Interviewer: What surface does this nanobody cover on its target, a bacterial ABM domain-containing protein?

Designer: A mostly helical face, where acidic side chains lie beside aromatic and aliphatic ones. All structures and binding changes here are computed, not measured.

Interviewer: The target sequence is: MPQGKEAKMIVRIGEFQAAEGKSEDLYDFLQSLSSYITQSKGCISYDVFRKYDSPESFAVIERWLSVEAHKASVDNFPKDQMKAAMPLFGRAPKGSYYQS

The starting nanobody, with each chain numbered sequentially, is: QVQLQESGGGLVQPGSSLRLSCAASGFNFLRQIMHWVRQAPGKGPEWVSIIFRSQSVKNYATSVKGRFSISRDNPSKTLYLQMNSLRPEDSAVYYCARFQLLPGPGGVPIPPDYRGQGTQVTVSS

Co-folded model of the target and the binder:
Amino acid sequence: MPQGKEAKMIVRIGEFQAAEGKSEDLYDFLQSLSSYITQSKGCISYDVFRKYDSPESFAVIERWLSVEAHKASVDNFPKDQMKAAMPLFGRAPKGSYYQS
Amino acid sequence: QVQLQESGGGLVQPGSSLRLSCAASGFNFLRQIMHWVRQAPGKGPEWVSIIFRSQSVKNYATSVKGRFSISRDNPSKTLYLQMNSLRPEDSAVYYCARFQLLPGPGGVPIPPDYRGQGTQVTVSS
Repeated sequence: MPQGKEAKMIVRIGEFQAAEGKSEDLYDFLQSLSSYITQSKGCISYDVFRKYDSPESFAVIERWLSVEAHKASVDNFPKDQMKAAMPLFGRAPKGSYYQS
Repeated sequence: QVQLQESGGGLVQPGSSLRLSCAASGFNFLRQIMHWVRQAPGKGPEWVSIIFRSQSVKNYATSVKGRFSISRDNPSKTLYLQMNSLRPEDSAVYYCARFQLLPGPGGVPIPPDYRGQGTQVTVSS
């Protein structure tokens, strides 16, 4: 059994681009997820950022206790509400996991 | 204080139309994604429709698509649901709400800012 094992924090960085004319709607949508995400098991933080030189582009930086916790929150998200938001995206969102 | 007050329900015959209104106060209505949810006796809540800030982004549950139309008037802080071609299965208490979800098992949860009494729609011959 590893001595002094500590849980490593996982950082999820998501990248989003709004459809033409939908930048503020996408921003509002990403902000509206805060209650759901921050109350999900294993979430430490959830922050939305606007890309500095690109008003249609955003990053979401999340901190999680595990990759599995993040995946569970995605799987549990209400599908009808996610489907309703699809017109906001100009391209498929991208994301990667990082560890400290 | 957040307040949402639904109105416009009633008892109508199949095929009738109704327009629901939702008066909002206590929050930045212009920036808020809004939706309608309904609940029939003995059933869980059912998402009906959603509308974003620009109004060009809106969507509907499959059961009401083509018959219902969501809209908003941002200056008067009012959300609307136009219901056409009403059917008995549309009978429910209708609630407006801010789009805000909490984690829950399997379904669409009722948002925590559900503050009004709702408005009853009853469709029967």

Is the F99G/Q100I variant an improvement over that starting reference?

Designer: Yes, a predicted improvement, and it becomes the reference. In CDR3, F99 rests against target S32 and Q81, while Q100 only grazes target S35. Afterward, G99 has no lasting contact, but I100 packs against target F29, S32, L33 and F77. That largely hydrophobic patch plausibly suits isoleucine, and glycine may make room, though neither mutation is tested alone. The gain comes despite losses elsewhere, including a backbone hydrogen bond between binder L101 and target Y36.

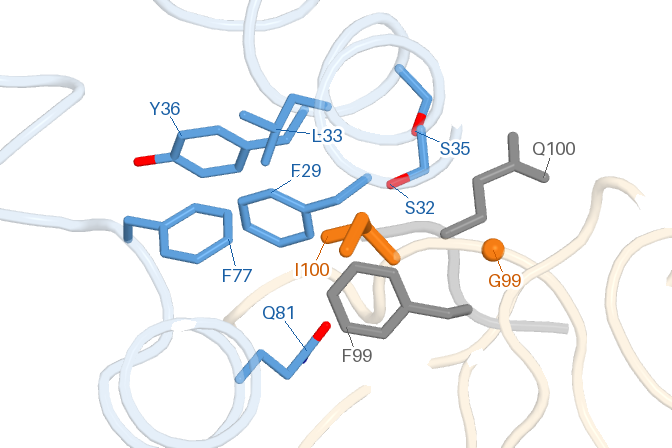
F99G/Q100I near target F29, S32, L33 and F77, with old side chains gray, new ones orange and target residues blue. The close-ups each come from a single predicted structure, whose polar contacts are dashed; only those that persist from model to model count as bonds in the text.

Interviewer: Is F52W worth synthesizing for tighter binding?

Designer: No, it is predicted to bind far worse. F52, in CDR2, sits against target F29, A84, A85 and L88. Tryptophan may be too bulky for that hydrophobic site, but the variant has no reliable placement to confirm this.

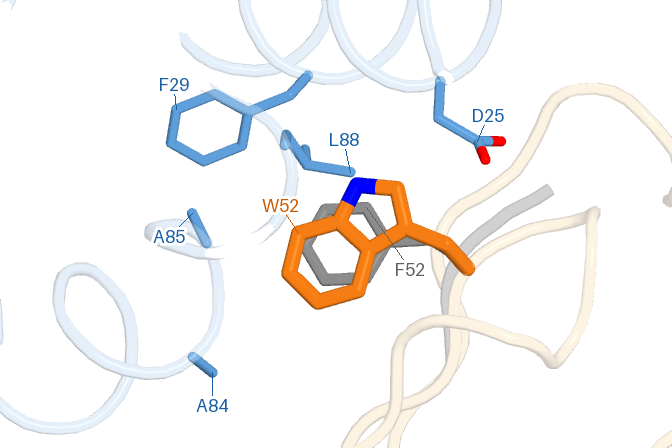
F52W beside target F29, A84, A85 and L88.

Interviewer: Will the target be bound less tightly after Q55G/G104S?

Designer: Yes, less tightly in the prediction. Neither position, in CDR2 and CDR3 respectively, keeps a steady target contact before or after. Elsewhere, binder L101 stops packing against target Q81, while binder R53 gains a salt bridge to target E24. These mixed shifts don't clearly explain the decline.

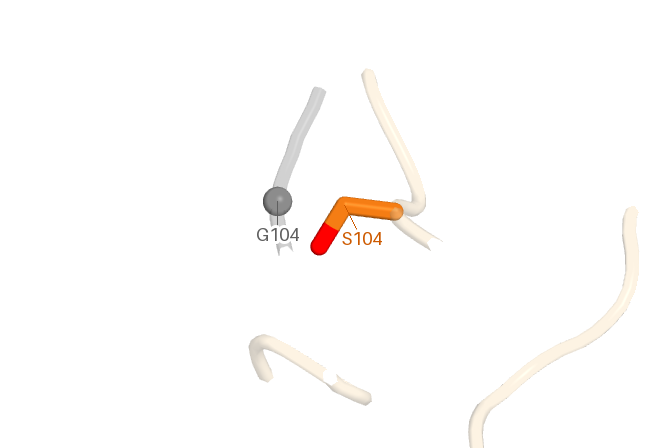
G104S, with no target residue near enough to draw.

Interviewer: Say we engineer in F52L. Gain, loss, or no real change?

Designer: A large predicted loss, with no dependable bound structure. Leucine is still hydrophobic, so the site around target F29 and L88 seems to need more than that, perhaps the reach and flat face of a phenyl ring.

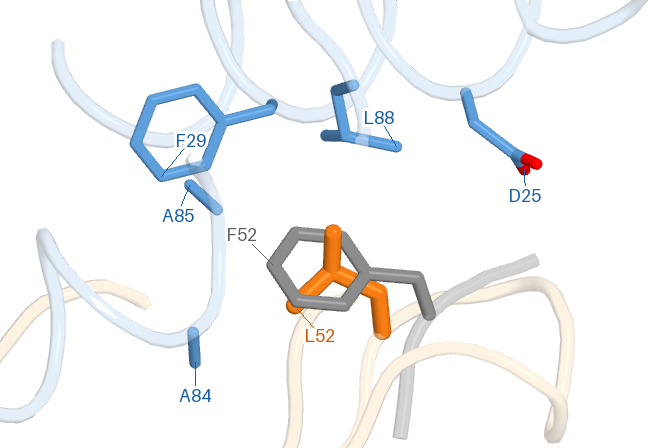
F52L beside target F29, A84, A85 and L88.

Interviewer: Does R31L improve on the reference?

Designer: No, it's a big step backward in the model. R31, in CDR1, forms salt bridges with target E24 and D28 and leans on target Y27, although the target's positive R50 is close. The variant's placement is uncertain, but leucine cannot pair with those acids, which likely matters more than relieving any repulsion.

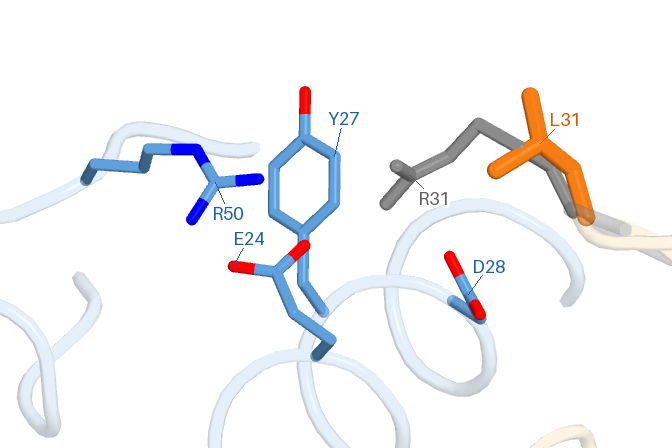
R31L near target E24, Y27, D28 and R50.

Interviewer: Would F52Y/V57I be worth making?

Designer: No, it is expected to bind worse, and its contacts can't be read with confidence. Tyrosine adds a hydroxyl where F52 meets a nonpolar patch, and isoleucine enlarges V57, which lies against target K22 and L88. Either CDR2 mutation could be responsible.

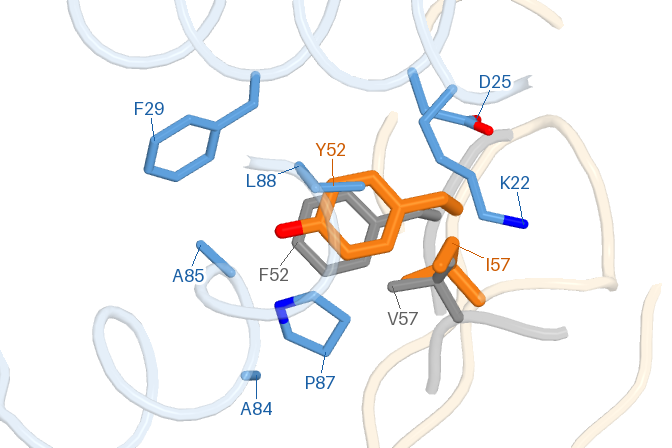
F52Y/V57I near target K22, F29, A84, A85 and L88.

Interviewer: Does R53F loosen the hold on the target?

Designer: Yes, modelled binding is weaker. R53, in CDR2, packs against target E24 and forms a salt bridge with target D28. No trustworthy pose emerges with phenylalanine, but an uncharged ring is presumably a poorer partner for this acidic stretch.

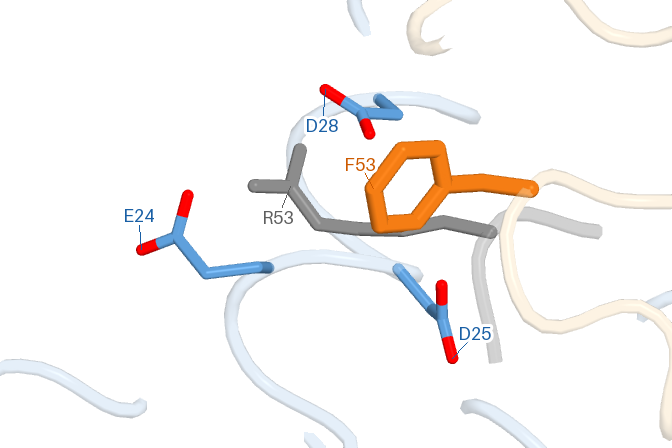
R53F near target E24, D25 and D28.

Interviewer: And F52T: gain, loss, or no real change?

Designer: A large computed loss, with the binding geometry unresolved. Threonine is short and partly polar, so it probably cannot span target F29, A84, A85 and L88 as phenylalanine does.

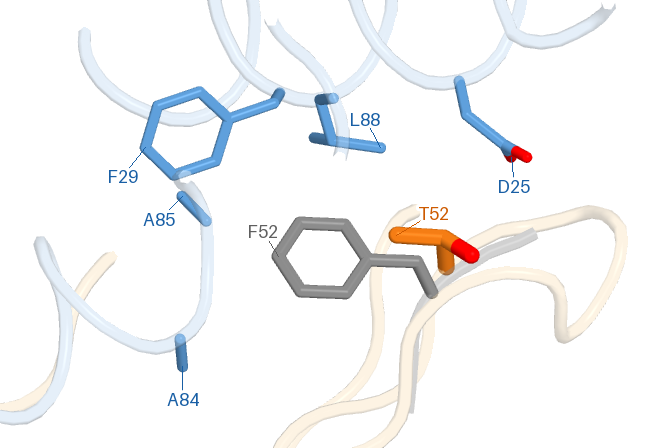
F52T beside target F29, A84, A85 and L88.

Interviewer: Is L101N better than the reference?

Designer: No, it's a predicted step backward. L101, in CDR3, holds target Q81 through packing and a backbone hydrogen bond. Asparagine trades both for a hydrogen bond to target S35, and binder R53 gains a salt bridge to target E24. The new polar contacts apparently don't repay what is lost.

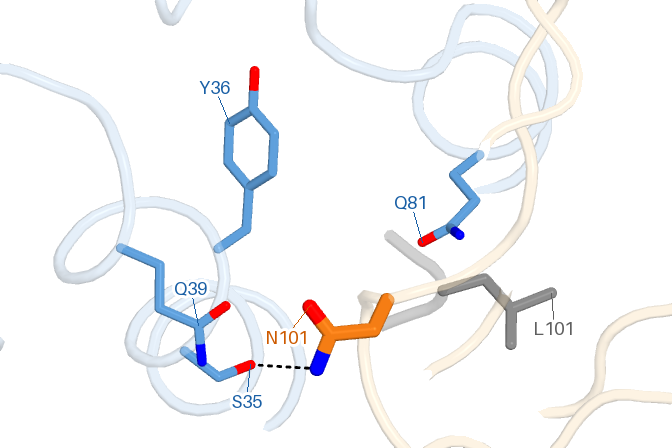
L101N near target S35, Y36, Q39 and Q81.

Interviewer: Is H35D worth synthesizing?

Designer: No, the prediction is weaker binding. H35, in CDR1, also packs against target Q81, whereas the shorter aspartate hardly reaches it. Binder R31 loses its packing with target Y27 as well. Together with L101N, this suggests that contact with Q81 is worth keeping.

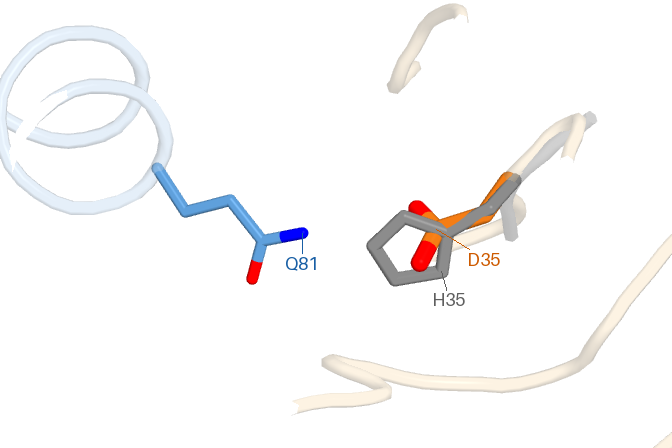
H35D beside target Q81.

Interviewer: Will the target be bound less tightly after I33Q/P109R?

Designer: No, more tightly according to the model, so this becomes the reference. In CDR1, I33 packs against target F29, while Q33 instead hydrogen-bonds to target S32. Position 109, in CDR3, has no persistent contact either way. Binder R53 also gains packing with target D25, and binder V57 with target P87. Glutamine may suit the serine hydroxyl while other residues cover F29, but the credit can't be divided between the mutations.

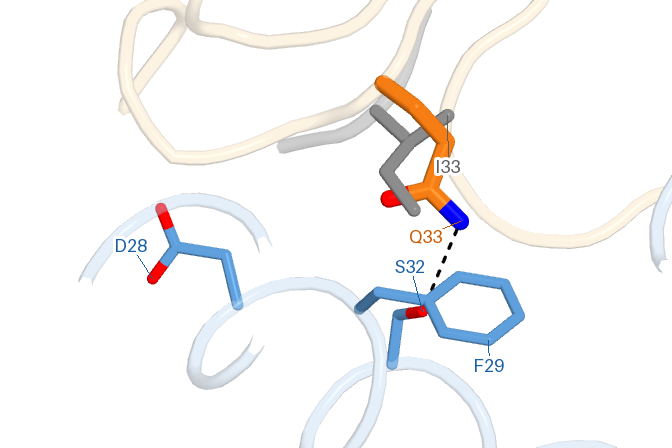
I33Q near target D28, F29 and S32.

Interviewer: Say we introduce V57K. Which way does binding go?

Designer: Toward a large predicted loss. Lysine touches target K22, P87 and L88 just as valine does, and some packing is even added elsewhere, so lost contacts don't explain it. A positive charge beside target K22 and two nonpolar residues may be the cost.

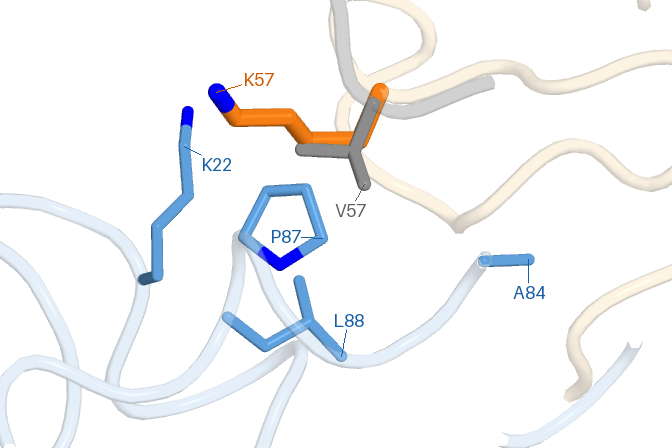
V57K near target K22, P87 and L88.

Interviewer: Is R31Y/L101Q an improvement?

Designer: No, it's a major step backward in the prediction. Y31 only brushes target D28, giving up arginine's salt bridges to target E24 and D28 and its packing with Y27. Q101 keeps leucine's contacts with target Q81. That points toward position 31, in line with R31L, though L101Q may contribute.

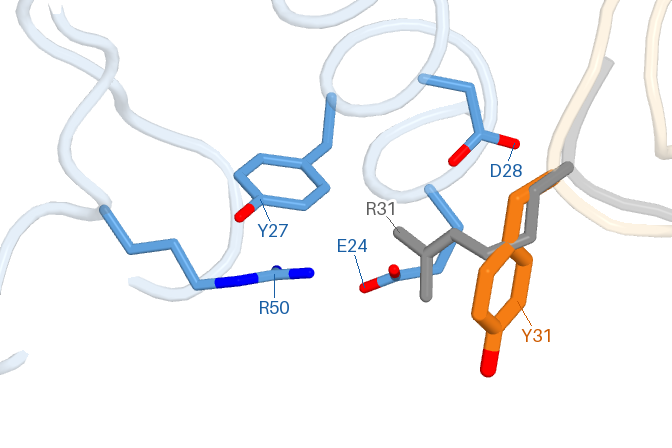
R31Y near target E24, Y27, D28 and R50.

Interviewer: Should I make R53H/S54A if I want tighter binding?

Designer: No, it is expected to bind worse. H53 makes a backbone hydrogen bond to target D25, but lacks arginine's salt bridge to target D28 and its packing with E24 and D25. A54 loses the backbone hydrogen bond that S54 makes to D25. Together they seem to loosen CDR2's grip on the acidic helix.

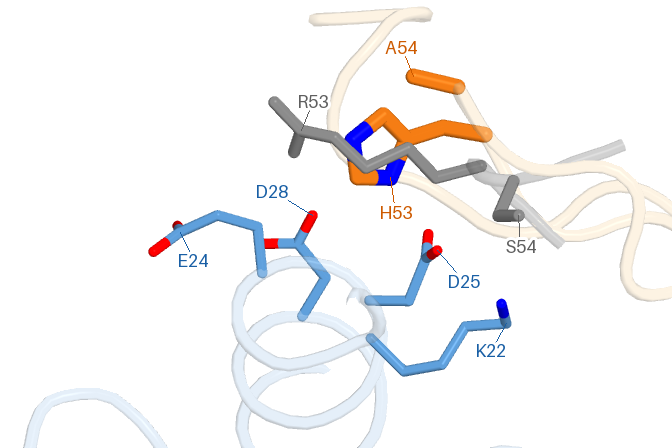
R53H/S54A near target K22, E24, D25 and D28.

Interviewer: Is the target held less tightly after L30I/F52S?

Designer: Yes, far less tightly in the model, which finds no convincing arrangement. L30, in CDR1, only skims target D28, whereas F52 covers the hydrophobic patch. Given the other replacements at 52, small, polar serine is the likelier cause, though it isn't isolated here.

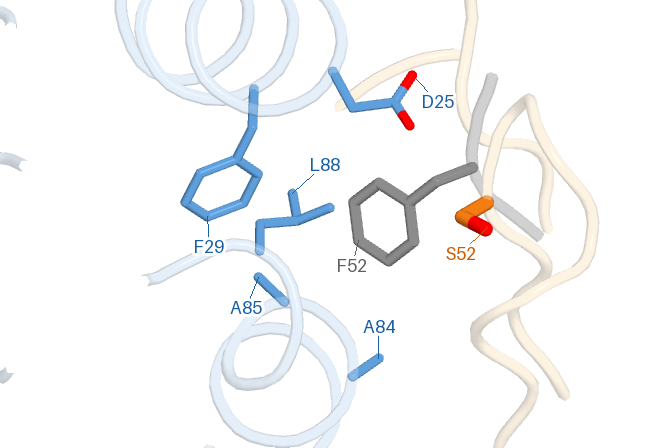
F52S beside target F29, A84, A85 and L88.

Interviewer: With P105K, is it gain, loss, or no real change?

Designer: A predicted gain, and it is carried forward as the reference. Neither proline nor lysine at this CDR3 position touches the target consistently, so the contacts offer no explanation. Altered loop flexibility or distant attraction to the target's acids is conceivable.

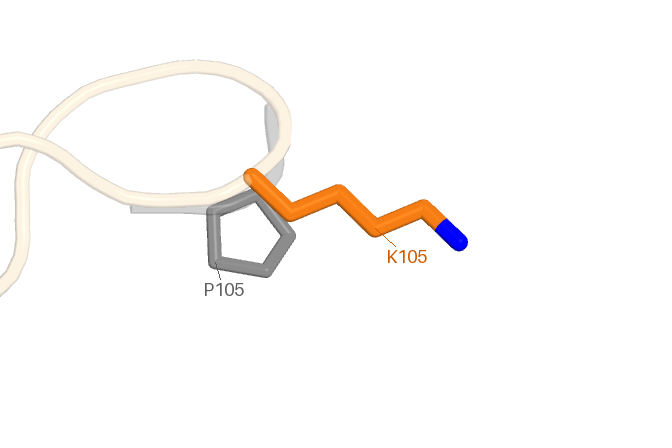
P105K, with no target residue near enough to draw.

Interviewer: Does G99H/L101Q improve on that?

Designer: No, computed binding falls sharply, and the pose is uncertain. In the reference, G99 just brushes target Q81 while L101 packs and hydrogen-bonds there. Histidine might crowd the loop or restrict a shape that glycine allows. However, L101Q appears in both this variant and R31Y/L101Q, so it can't be cleared.

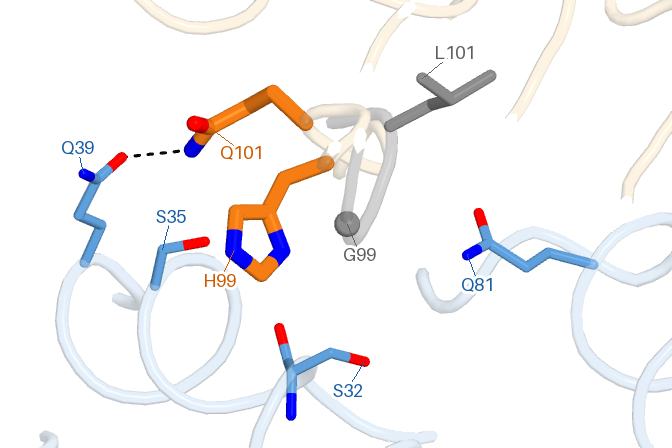
G99H/L101Q near target S32, S35, Q39 and Q81.

Interviewer: Is I100M/L101P worth synthesizing?

Designer: No, it is predicted to bind far worse. M100 keeps target F29 and F77 and reaches Q81, but leaves S32 and L33. P101 still packs against target Q81 but loses the backbone hydrogen bond, consistent with proline having no amide hydrogen. Binder H35 also loses its packing with Q81. Either mutation could upset the fit of CDR3.

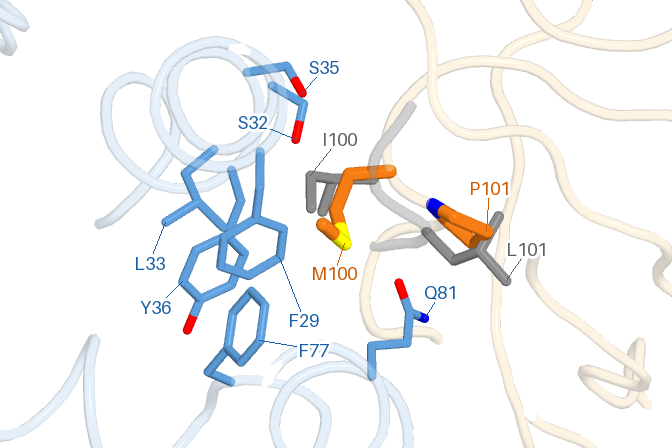
I100M/L101P near target F29, S32, L33, F77 and Q81.

Interviewer: Which design is best overall?

Designer: The one carrying I33Q/F99G/Q100I/P105K/P109R. It is predicted to bind far better than the start, with moderate confidence in its modelled interface. Its sequence is: QVQLQESGGGLVQPGSSLRLSCAASGFNFLRQQMHWVRQAPGKGPEWVSIIFRSQSVKNYATSVKGRFSISRDNPSKTLYLQMNSLRPEDSAVYYCARGILLPGKGGVRIPPDYRGQGTQVTVSS

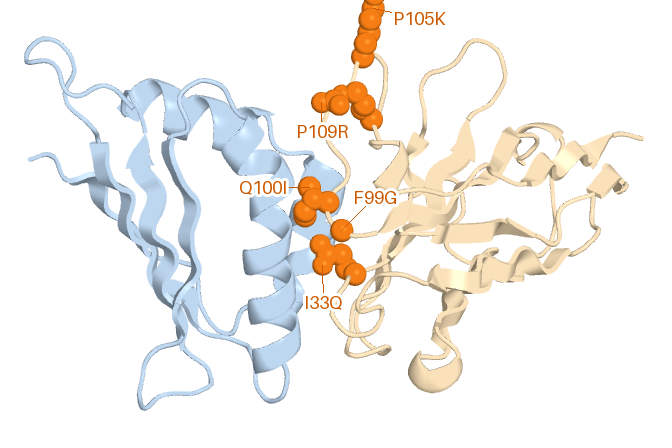
The final complex, with the target pale blue, the binder pale orange and side chains that differ from the start as orange spheres.

Interviewer: So what does this target want from a binder?

Designer: The predictions favor two hydrophobic anchors: phenylalanine at binder 52 against target F29, A84, A85 and L88, and isoleucine at 100, preceded by glycine, against target F29, S32, L33 and F77. They favor arginines at binder 31 and 53 for the acidic stretch of target E24, D25 and D28, with binder S54 and Q33 supplying hydrogen bonds to target D25 and S32. Binder H35 and L101 hold target Q81, and a small nonpolar V57 fits beside target K22, P87 and L88. The favored design also has K105 and R109 in CDR3, without steady contacts.

They argue against replacing F52, whether with larger or smaller side chains, removing the charge at 31 or 53, putting lysine at 57, or giving up the contacts with target Q81.